Predicted effects of mutations in a nanobody covering the N-terminal strand and adjacent helices of a RelE/StbE-family toxin

The target was a bacterial type II toxin-antitoxin system mRNA interferase toxin of the RelE/StbE family. The surface covered by the binder combined the target's N-terminal loop (Met1 to Tyr4), the strand that follows it (Arg5 to Leu8) and neighbouring helical residues between Glu13 and Val32. Much of this surface was greasy, with Leu16, Ala28, Ala29, Leu31 and Val32 exposed to the binder, but it also carried charge at Arg5, Arg24 and Glu25. The structures and binding outcomes described here all came from computational prediction; none was measured in an experiment.

Target sequence: MAAYRVVLTPAAERQLAKMPHQAREMVAAVLVALGTNPRPTGCIKLSGTEDLWRIRVRQYRVIYQILDAELIVTIVKVGDRKDVYR

The binder was a nanobody, numbered sequentially along the chain rather than by an antibody scheme. Its third loop, CDR3, ran beside the target's strand, where Ser102 and Ile104 formed backbone-to-backbone hydrogen bonds with the target's Leu8 and Val6. Leu101 sat over the helical residues Leu16, Ala17 and Arg24, while Leu105 and Asp110 met Arg5, the latter through a salt bridge. From CDR1, Asp29 paired with the target's Arg24 and Ile32 lay on Ala28; from CDR2, Leu52 covered Ala29 and Ala54 touched Glu25. In each round a mutation was made in the best design so far, called the reference.

Starting binder sequence: QVQLVESGGGLVQTGGSLRLSCAASGRTDIVILMGWFRQAPGKEREFVSSILRANGKTFYANSVKGRFTISRDNAKNTVYLQMNSLKAEDTAVYYCAAMGLSRILVDSADAYNYWGQGTQVTVSS

Predicted structure:
């Protein structure tokens, strides 16, 4: 079974660390699951040239990139839906 | 800063059981996975088992499935490894490890940021 390595950008790491503890745990569990299946139910591919994806975790959004050949998922941004697209 | 302290290692006969414990202290709020790796002399450190703090999902190396059980007590920031039906090939130093926020790969040592000093498990025939 192929597993993806999930890597957070410095920005995503800071954003995750600043979340309330309960929210951080919920988001972290989703990030672990992305390592097994990077395209879970509810994910959306974002428009554009960067092959970016989005999933929702309560009011939070996770923006990520999938590199299938390398088996890498890069978490680009994590945040409240009103802030994550800046 | 996360400190990990293992206990419970020792000498046991083939077919026997041991229970390892690992207590975490410090900034435990940033730990997402805790688990165990082992290293026999002359060999590379190998993944044994880990458990997700948030929901208790468990992961096992194929070589230990059905024989080892990982569990957790989040209130004590402690994980346990119950090792049953021990074999000579289980002889190794067992290391507790914890994964922080920057890299997530359940069965790769390079994704775990914090390590204990290790506890020896010796299985004699």
């Amino acid at each position: 079974m192929a597993a993806y390595r999930v890597v957070l950008t410095p920005a995503a790491e800071r954003q995750l660390a600043k979340m309330p503890h309960q929210a951080r745990e919920m988001v972290a569990a989703v990030l672990v699951a992305l390592g097994t299946n990077p395209r879970p139910t509810g994910c959306i591919k974002l428009s554009g040239t960067e092959d970016l994806w989005r999933i929702r975790v309560r009011q939070y959004r996770v923006i990520y990139q999938i590199l299938d050949a390398e088996l890498i998922v890069t978490i680009v941004k994590v945040g409240d839906r009103k802030d994550v697209y800046r | 800063q996360v400190q990990l302290v293992e206990s419970g290692g020792g000498l046991v006969q083939t077919g026997g059981s041991l229970r390892l414990s690992c207590a975490a202290s410090g900034r435990t709020d940033i730990v997402i996975l805790m688990g165990w790796f082992r290293q026999a002399p002359g060999k590379e450190r190998e993944f044994v088992s880990s458990i997700l703090r948030a929901n208790g999902k468990t992961f096992y190396a194929n070589s230990v499935k059905g024989r080892f059980t990982i569990s957790r007590d989040n209130a004590k920031n402690t994980v346990y490894l119950q090792m049953n039906s021990l074999k000579a090939e289980d002889t190794a130093v067992y290391y507790c490890a914890a994964m922080g926020l920057s890299r997530i790969l359940v069965d790769s040592a390079d994704a775990y940021n914090y390590w204990g000093q290790g506890t020896q498990v010796t299985v004699s025939s």

Round 1 tested Leu105 to Pro in CDR3. The variant was predicted to bind the target far less tightly than the reference, which was kept. Leu105 had rested against the target's Arg5, but the model gave no reliable placement for the proline variant, so its contacts could not be compared. Proline's rigid ring restricts the backbone, which may have disturbed a loop that depends on backbone pairing nearby.

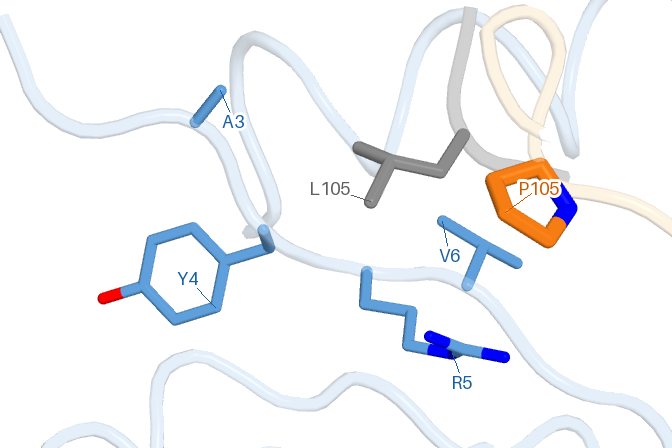
Leu105 to Pro near the target's Ala3, Tyr4, Arg5 and Val6, with the old side chain in gray, the new one in orange and the target's residues in blue. In every panel, a dashed line is a polar contact in that particular model; the text follows the consensus of the predictions, so the two can differ.

Round 2 tested Ile104 to Met, also in CDR3. With this mutation the binder's predicted affinity slipped a long way, and the reference stayed in place. Ile104 had filled a greasy site formed by the target's Val6, Leu31 and Val32, besides its backbone hydrogen bond to Val6. No dependable pose emerged for Met104. Methionine is also hydrophobic, so lost greasiness is not an obvious cause; its longer, more flexible chain may have fitted less well.

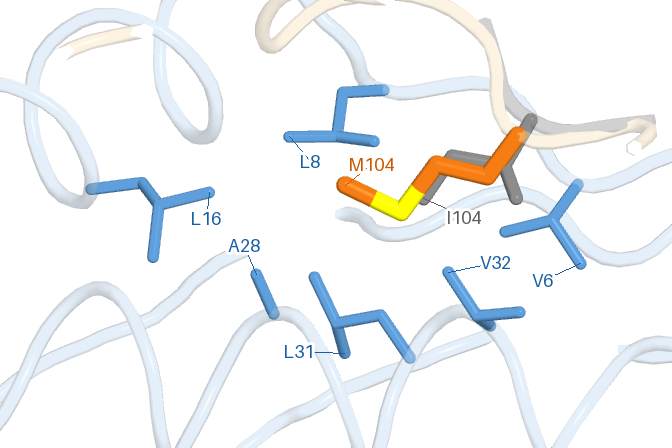
Ile104 to Met near the target's Val6, Leu8, Leu16, Ala28, Leu31 and Val32.

Round 3 tested Ser102 to Gly. For this variant the predicted strength of binding persisted at about the reference level, and the mutation was not carried forward. The backbone hydrogen bond to the target's Leu8 remained, which suggests that the serine side chain contributed little. Elsewhere, the binder's Leu101 gained contact with Glu13 but lost Arg24, and the salt bridge between the binder's Asp110 and the target's Arg5 disappeared.

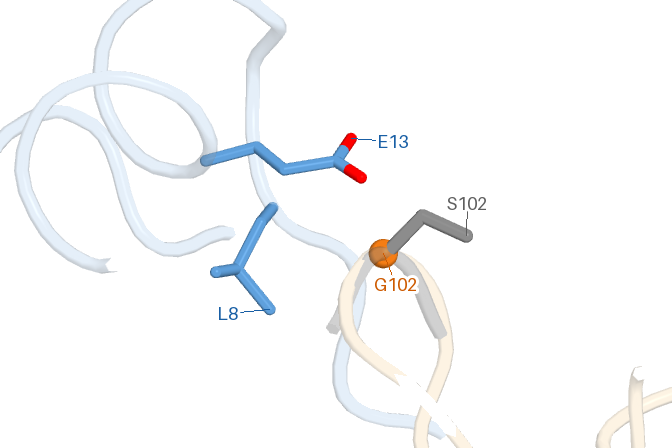
Ser102 to Gly near the target's Leu8 and Glu13.

Round 4 tested Leu52 to Phe in CDR2. The mutation was predicted to be strongly affinity-reducing, so the reference was unchanged. Leu52 had covered the target's small Ala29 on the helical face. The model could not place the phenylalanine variant with confidence; the bulk of the aromatic ring may have been hard to accommodate there.

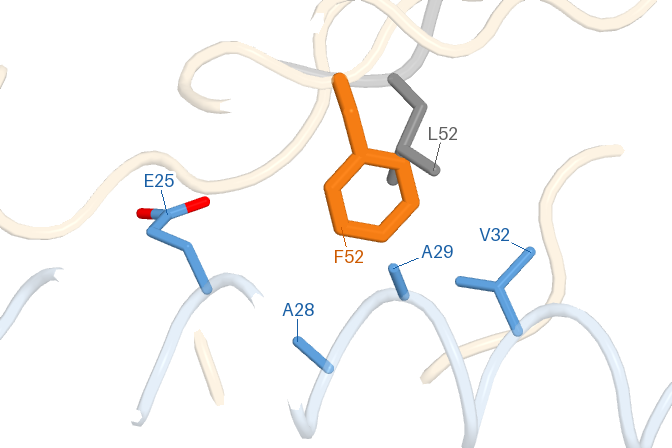
Leu52 to Phe near the target's Glu25, Ala28, Ala29 and Val32.

Round 5 tested Leu52 to Val at the same position. The model suggested that this mutation did not appreciably affect recognition of the target, and the reference was retained. Val52 still lay on Ala29 and also reached Val32, so a smaller hydrophobic side chain seemed able to serve this site. The Asp110 salt bridge to the target's Arg5 was again absent, without a clear predicted penalty.

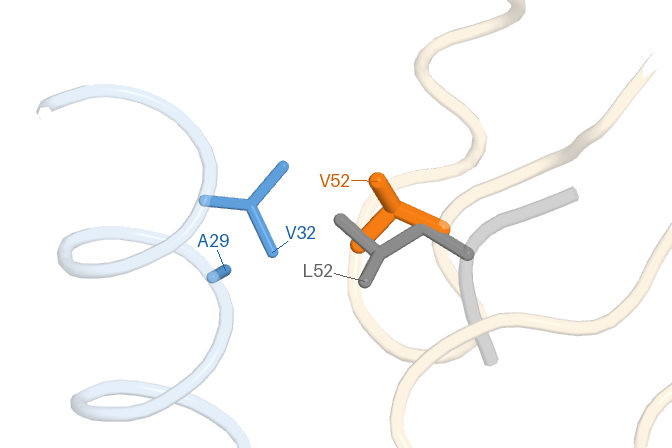
Leu52 to Val near the target's Ala29 and Val32.

Round 6 tested Ile32 to Trp in CDR1. In predicted binding, the advantage went to the reference by a wide margin, and it was kept. Ile32 had made a compact hydrophobic contact with the target's Ala28. The tryptophan variant yielded no trustworthy pose, leaving its contacts unknown. Its much larger side chain may have been too bulky for this position.

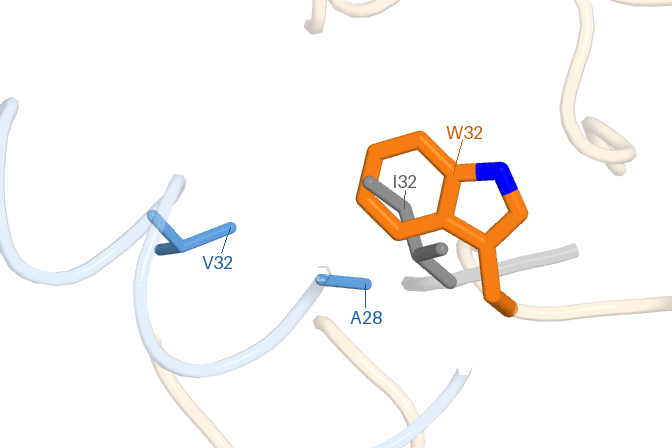
Ile32 to Trp near the target's Ala28 and Val32.

Round 7 tested Arg103 to Thr in CDR3. This variant was predicted to bind the target far more tightly than the reference, and it became the new reference. Arg103 had made only glancing contact with the target's Arg5, Val6 and Val7, whereas Thr103 settled against Arg5. Removing a positive charge close to the target's own arginine probably eased repulsion.

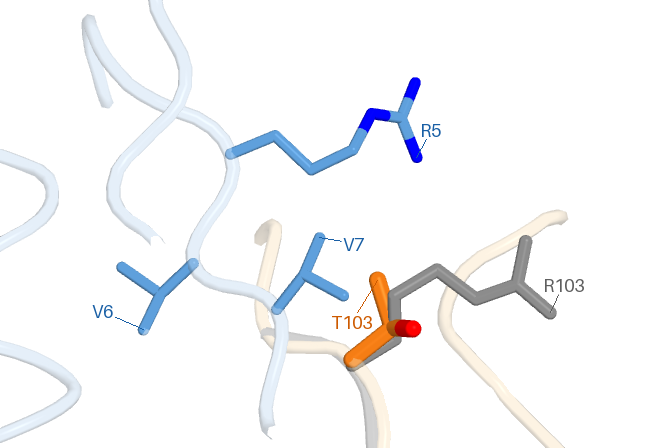
Arg103 to Thr near the target's Arg5, Val6 and Val7.

Round 8 tested Leu101 to Arg, with Thr103 now present. Here the binder's predicted affinity fell sharply, and the reference stood. Leu101 had lain across the target's Glu13, Leu16, Ala17 and Arg24. Arg101 had no confidently modelled contacts. Although Glu13 was nearby, placing a charged side chain against greasy residues and Arg24 was probably unfavorable overall.

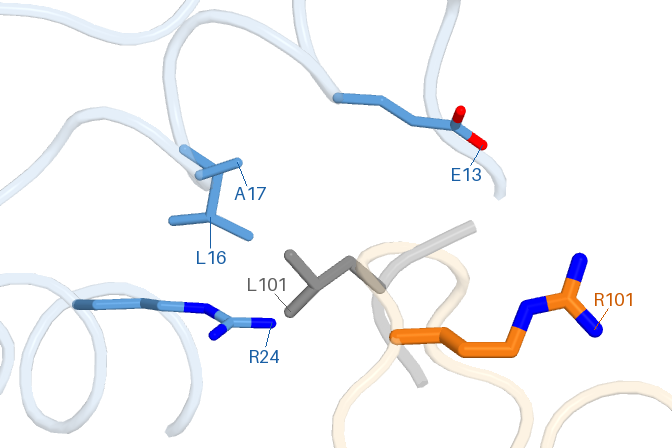
Leu101 to Arg near the target's Glu13, Leu16, Ala17 and Arg24.

Round 9 tested Leu105 to Ile. For this variant the predicted strength of binding shrank greatly, so Leu105 remained in the reference. Ile105 still rested on the target's Arg5, and the neighbouring Ile104 even gained contact with Leu8. The listed contacts therefore did not explain the loss; the different branching of isoleucine is one possible factor.

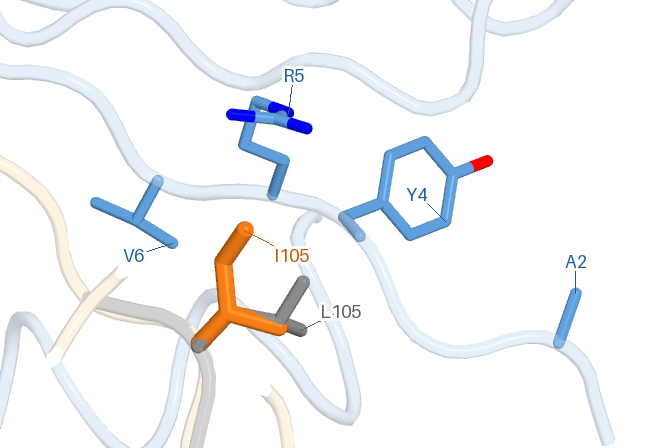
Leu105 to Ile near the target's Ala2, Tyr4, Arg5 and Val6.

Round 10 tested Ser102 to Tyr. The mutation was predicted to be strongly affinity-reducing, and the reference did not change. Tyr102 preserved the backbone hydrogen bond to the target's Leu8 and added contact with Glu13, while the binder's Phe59 gained contact with Val32. More contact did not bring better predicted binding; the large aromatic side chain may have carried a fitting cost that the contacts did not show.

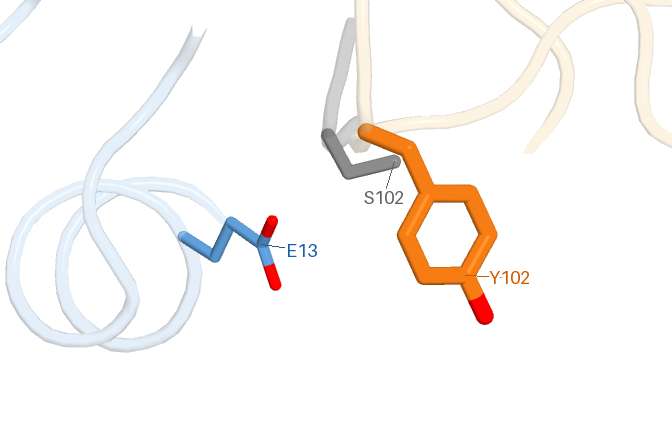
Ser102 to Tyr near the target's Glu13.

Round 11 tested Asp29 to Glu in CDR1. The model suggested no appreciable effect on recognition of the target, and Asp29 was kept in the reference. Asp29 had made both a backbone hydrogen bond and a salt bridge to the target's Arg24. Glu29 kept the backbone bond and lay against Arg24, but the salt bridge was no longer seen. The remaining contacts may have been enough to offset its loss.

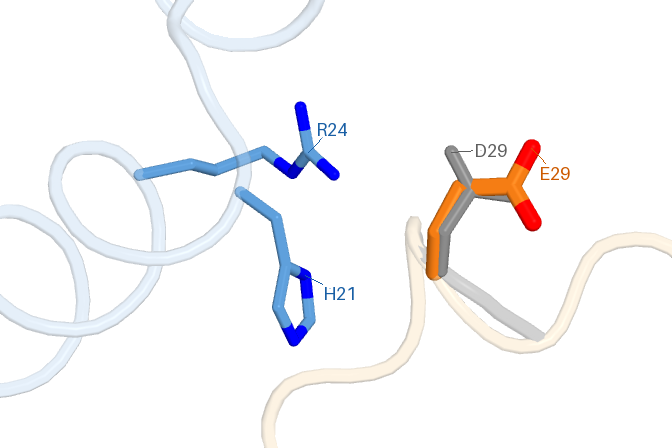
Asp29 to Glu near the target's His21 and Arg24.

Round 12 tested Leu105 to Gln. In predicted binding, the advantage went plainly to the variant, which became the new reference alongside Thr103. Gln105 still rested on the target's Arg5 and added a hydrogen bond to it, while Ile104 gained contact with Leu8. A polar side chain probably suited the charged arginine better than leucine did.

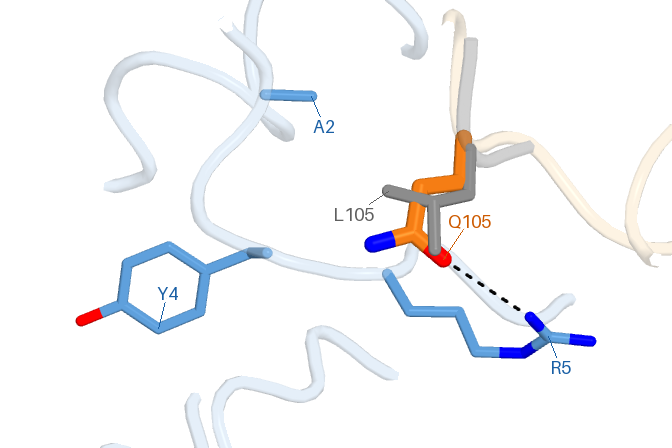
Leu105 to Gln near the target's Ala2, Tyr4 and Arg5.

Round 13 returned to Leu52 to Phe, now with Thr103 and Gln105 in place. The variant was again predicted to bind the target far less tightly than the reference, which was retained. This time the pose was clear: Phe52 spread over the target's Ala28, Ala29 and Val32. However, the binder's Phe59 lost Met1, and Gln105 lost its hydrogen bond to Arg5. Accommodating the larger ring may have cost these contacts elsewhere.

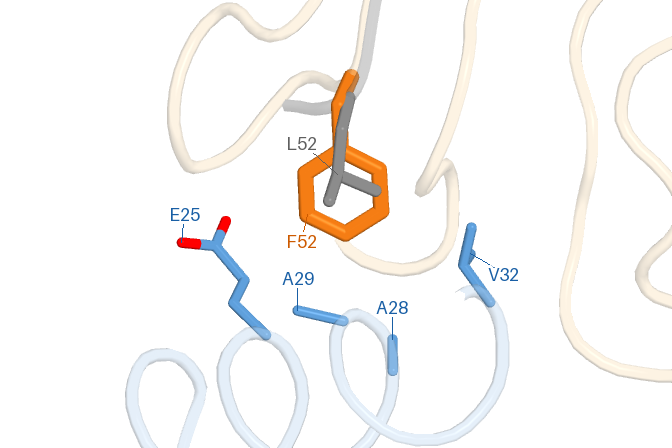
Leu52 to Phe near the target's Glu25, Ala28, Ala29 and Val32 in the later reference.

Round 14 tested Ile104 to Phe. With this mutation the binder's predicted affinity was preserved at about the same level, and Ile104 stayed in the reference. Phe104 kept the backbone hydrogen bond to the target's Val6 and the contacts with Leu8, Leu31 and Val32, adding side-chain contact with Val6 and Ala28. Its aromatic bulk appeared to be tolerated in this hydrophobic site, but the extra contact brought no clear gain.

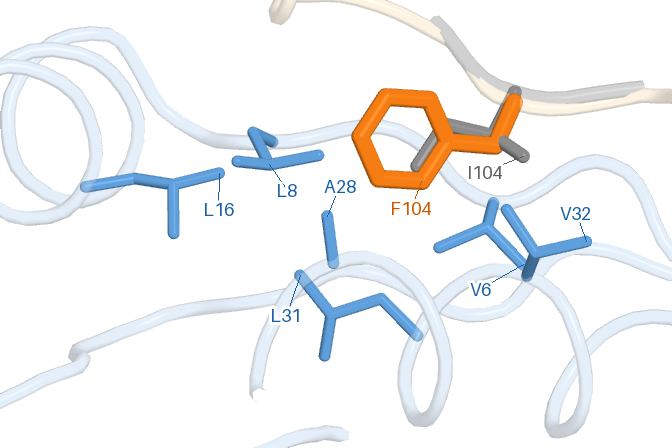
Ile104 to Phe near the target's Val6, Leu8, Leu16, Ala28, Leu31 and Val32.

Round 15 tested Ala111 to Thr near the end of CDR3. For this variant the predicted strength of binding grew plainly, and Thr111 was carried forward. Ala111 had made no steady contact with the target, and Thr111 only grazed Arg5. Leu52 gained Val32, and Leu101 gained Leu8 and Ala28 but lost Ala17; Ile104 lost Leu8, and Asp29 lost its backbone hydrogen bond to Arg24. These mixed changes did not clearly explain the improvement, which may have been indirect.

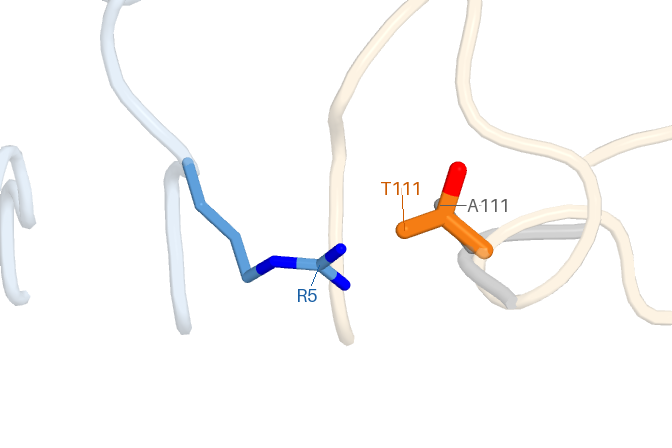
Ala111 to Thr near the target's Arg5.

Round 16 tested Asp29 to Ser. The mutation was predicted to be affinity-neutral, and the reference kept Asp29. Its salt bridge with the target's Arg24 gave way to a marginal touch from Ser29. The charge pair therefore seemed to add little to predicted binding, perhaps because burying charged groups has a cost of its own.

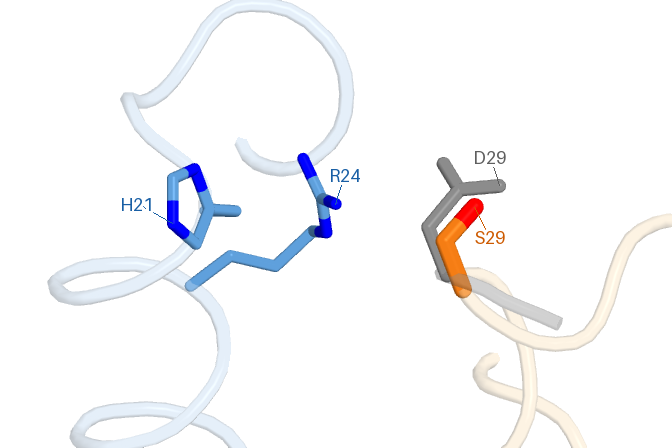
Asp29 to Ser near the target's His21 and Arg24.

The overall best design was the round 15 variant, carrying Thr103, Gln105 and Thr111. It was predicted to bind far more tightly than the starting binder, with a confidently modelled interface.

Final binder sequence: QVQLVESGGGLVQTGGSLRLSCAASGRTDIVILMGWFRQAPGKEREFVSSILRANGKTFYANSVKGRFTISRDNAKNTVYLQMNSLKAEDTAVYYCAAMGLSTIQVDSADTYNYWGQGTQVTVSS

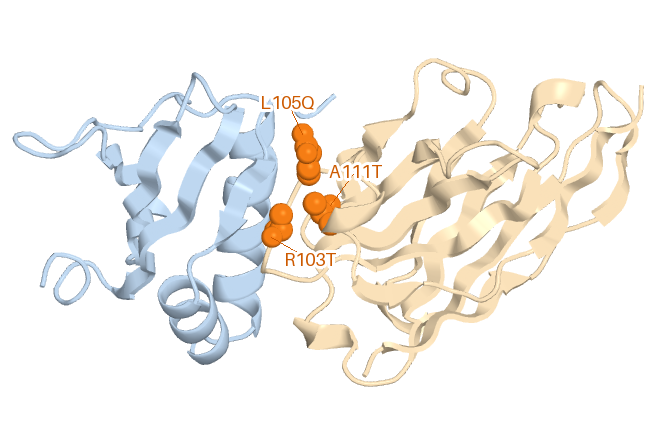
The whole final complex, with the target in pale blue, the binder in pale orange and the side chains that differ from the start as orange spheres.

Overall, the predictions favored a binder that lined its CDR3 backbone along the target's strand and kept fitted hydrophobic side chains over the helices. Backbone hydrogen bonds from positions 102 and 104 to Leu8 and Val6 recurred in the modelled poses. Position 102 favored a small residue, serine or glycine, over tyrosine. Position 104 accepted isoleucine or phenylalanine, whereas methionine fared badly in the earlier background, so greasiness alone was not a sufficient guide.

At position 52, leucine or valine suited the Ala29 and Val32 surface, while phenylalanine was disfavored in both backgrounds. Leucine at 101 was favored over arginine, and isoleucine at 32 over tryptophan, though only one alternative was tried at each.

Around the target's Arg5, the predictions favored uncharged polar side chains: threonine instead of arginine at 103, and glutamine instead of leucine, isoleucine or proline at 105. Threonine at 111 also helped, for reasons the contacts left unclear. The salt bridge from position 29 to Arg24 appeared dispensable, since glutamate and serine both held predicted binding. The main things to avoid were added positive charge beside Arg5 or Arg24, oversized side chains at 32, 52 and 102, and the assumption that more contacts must mean stronger binding.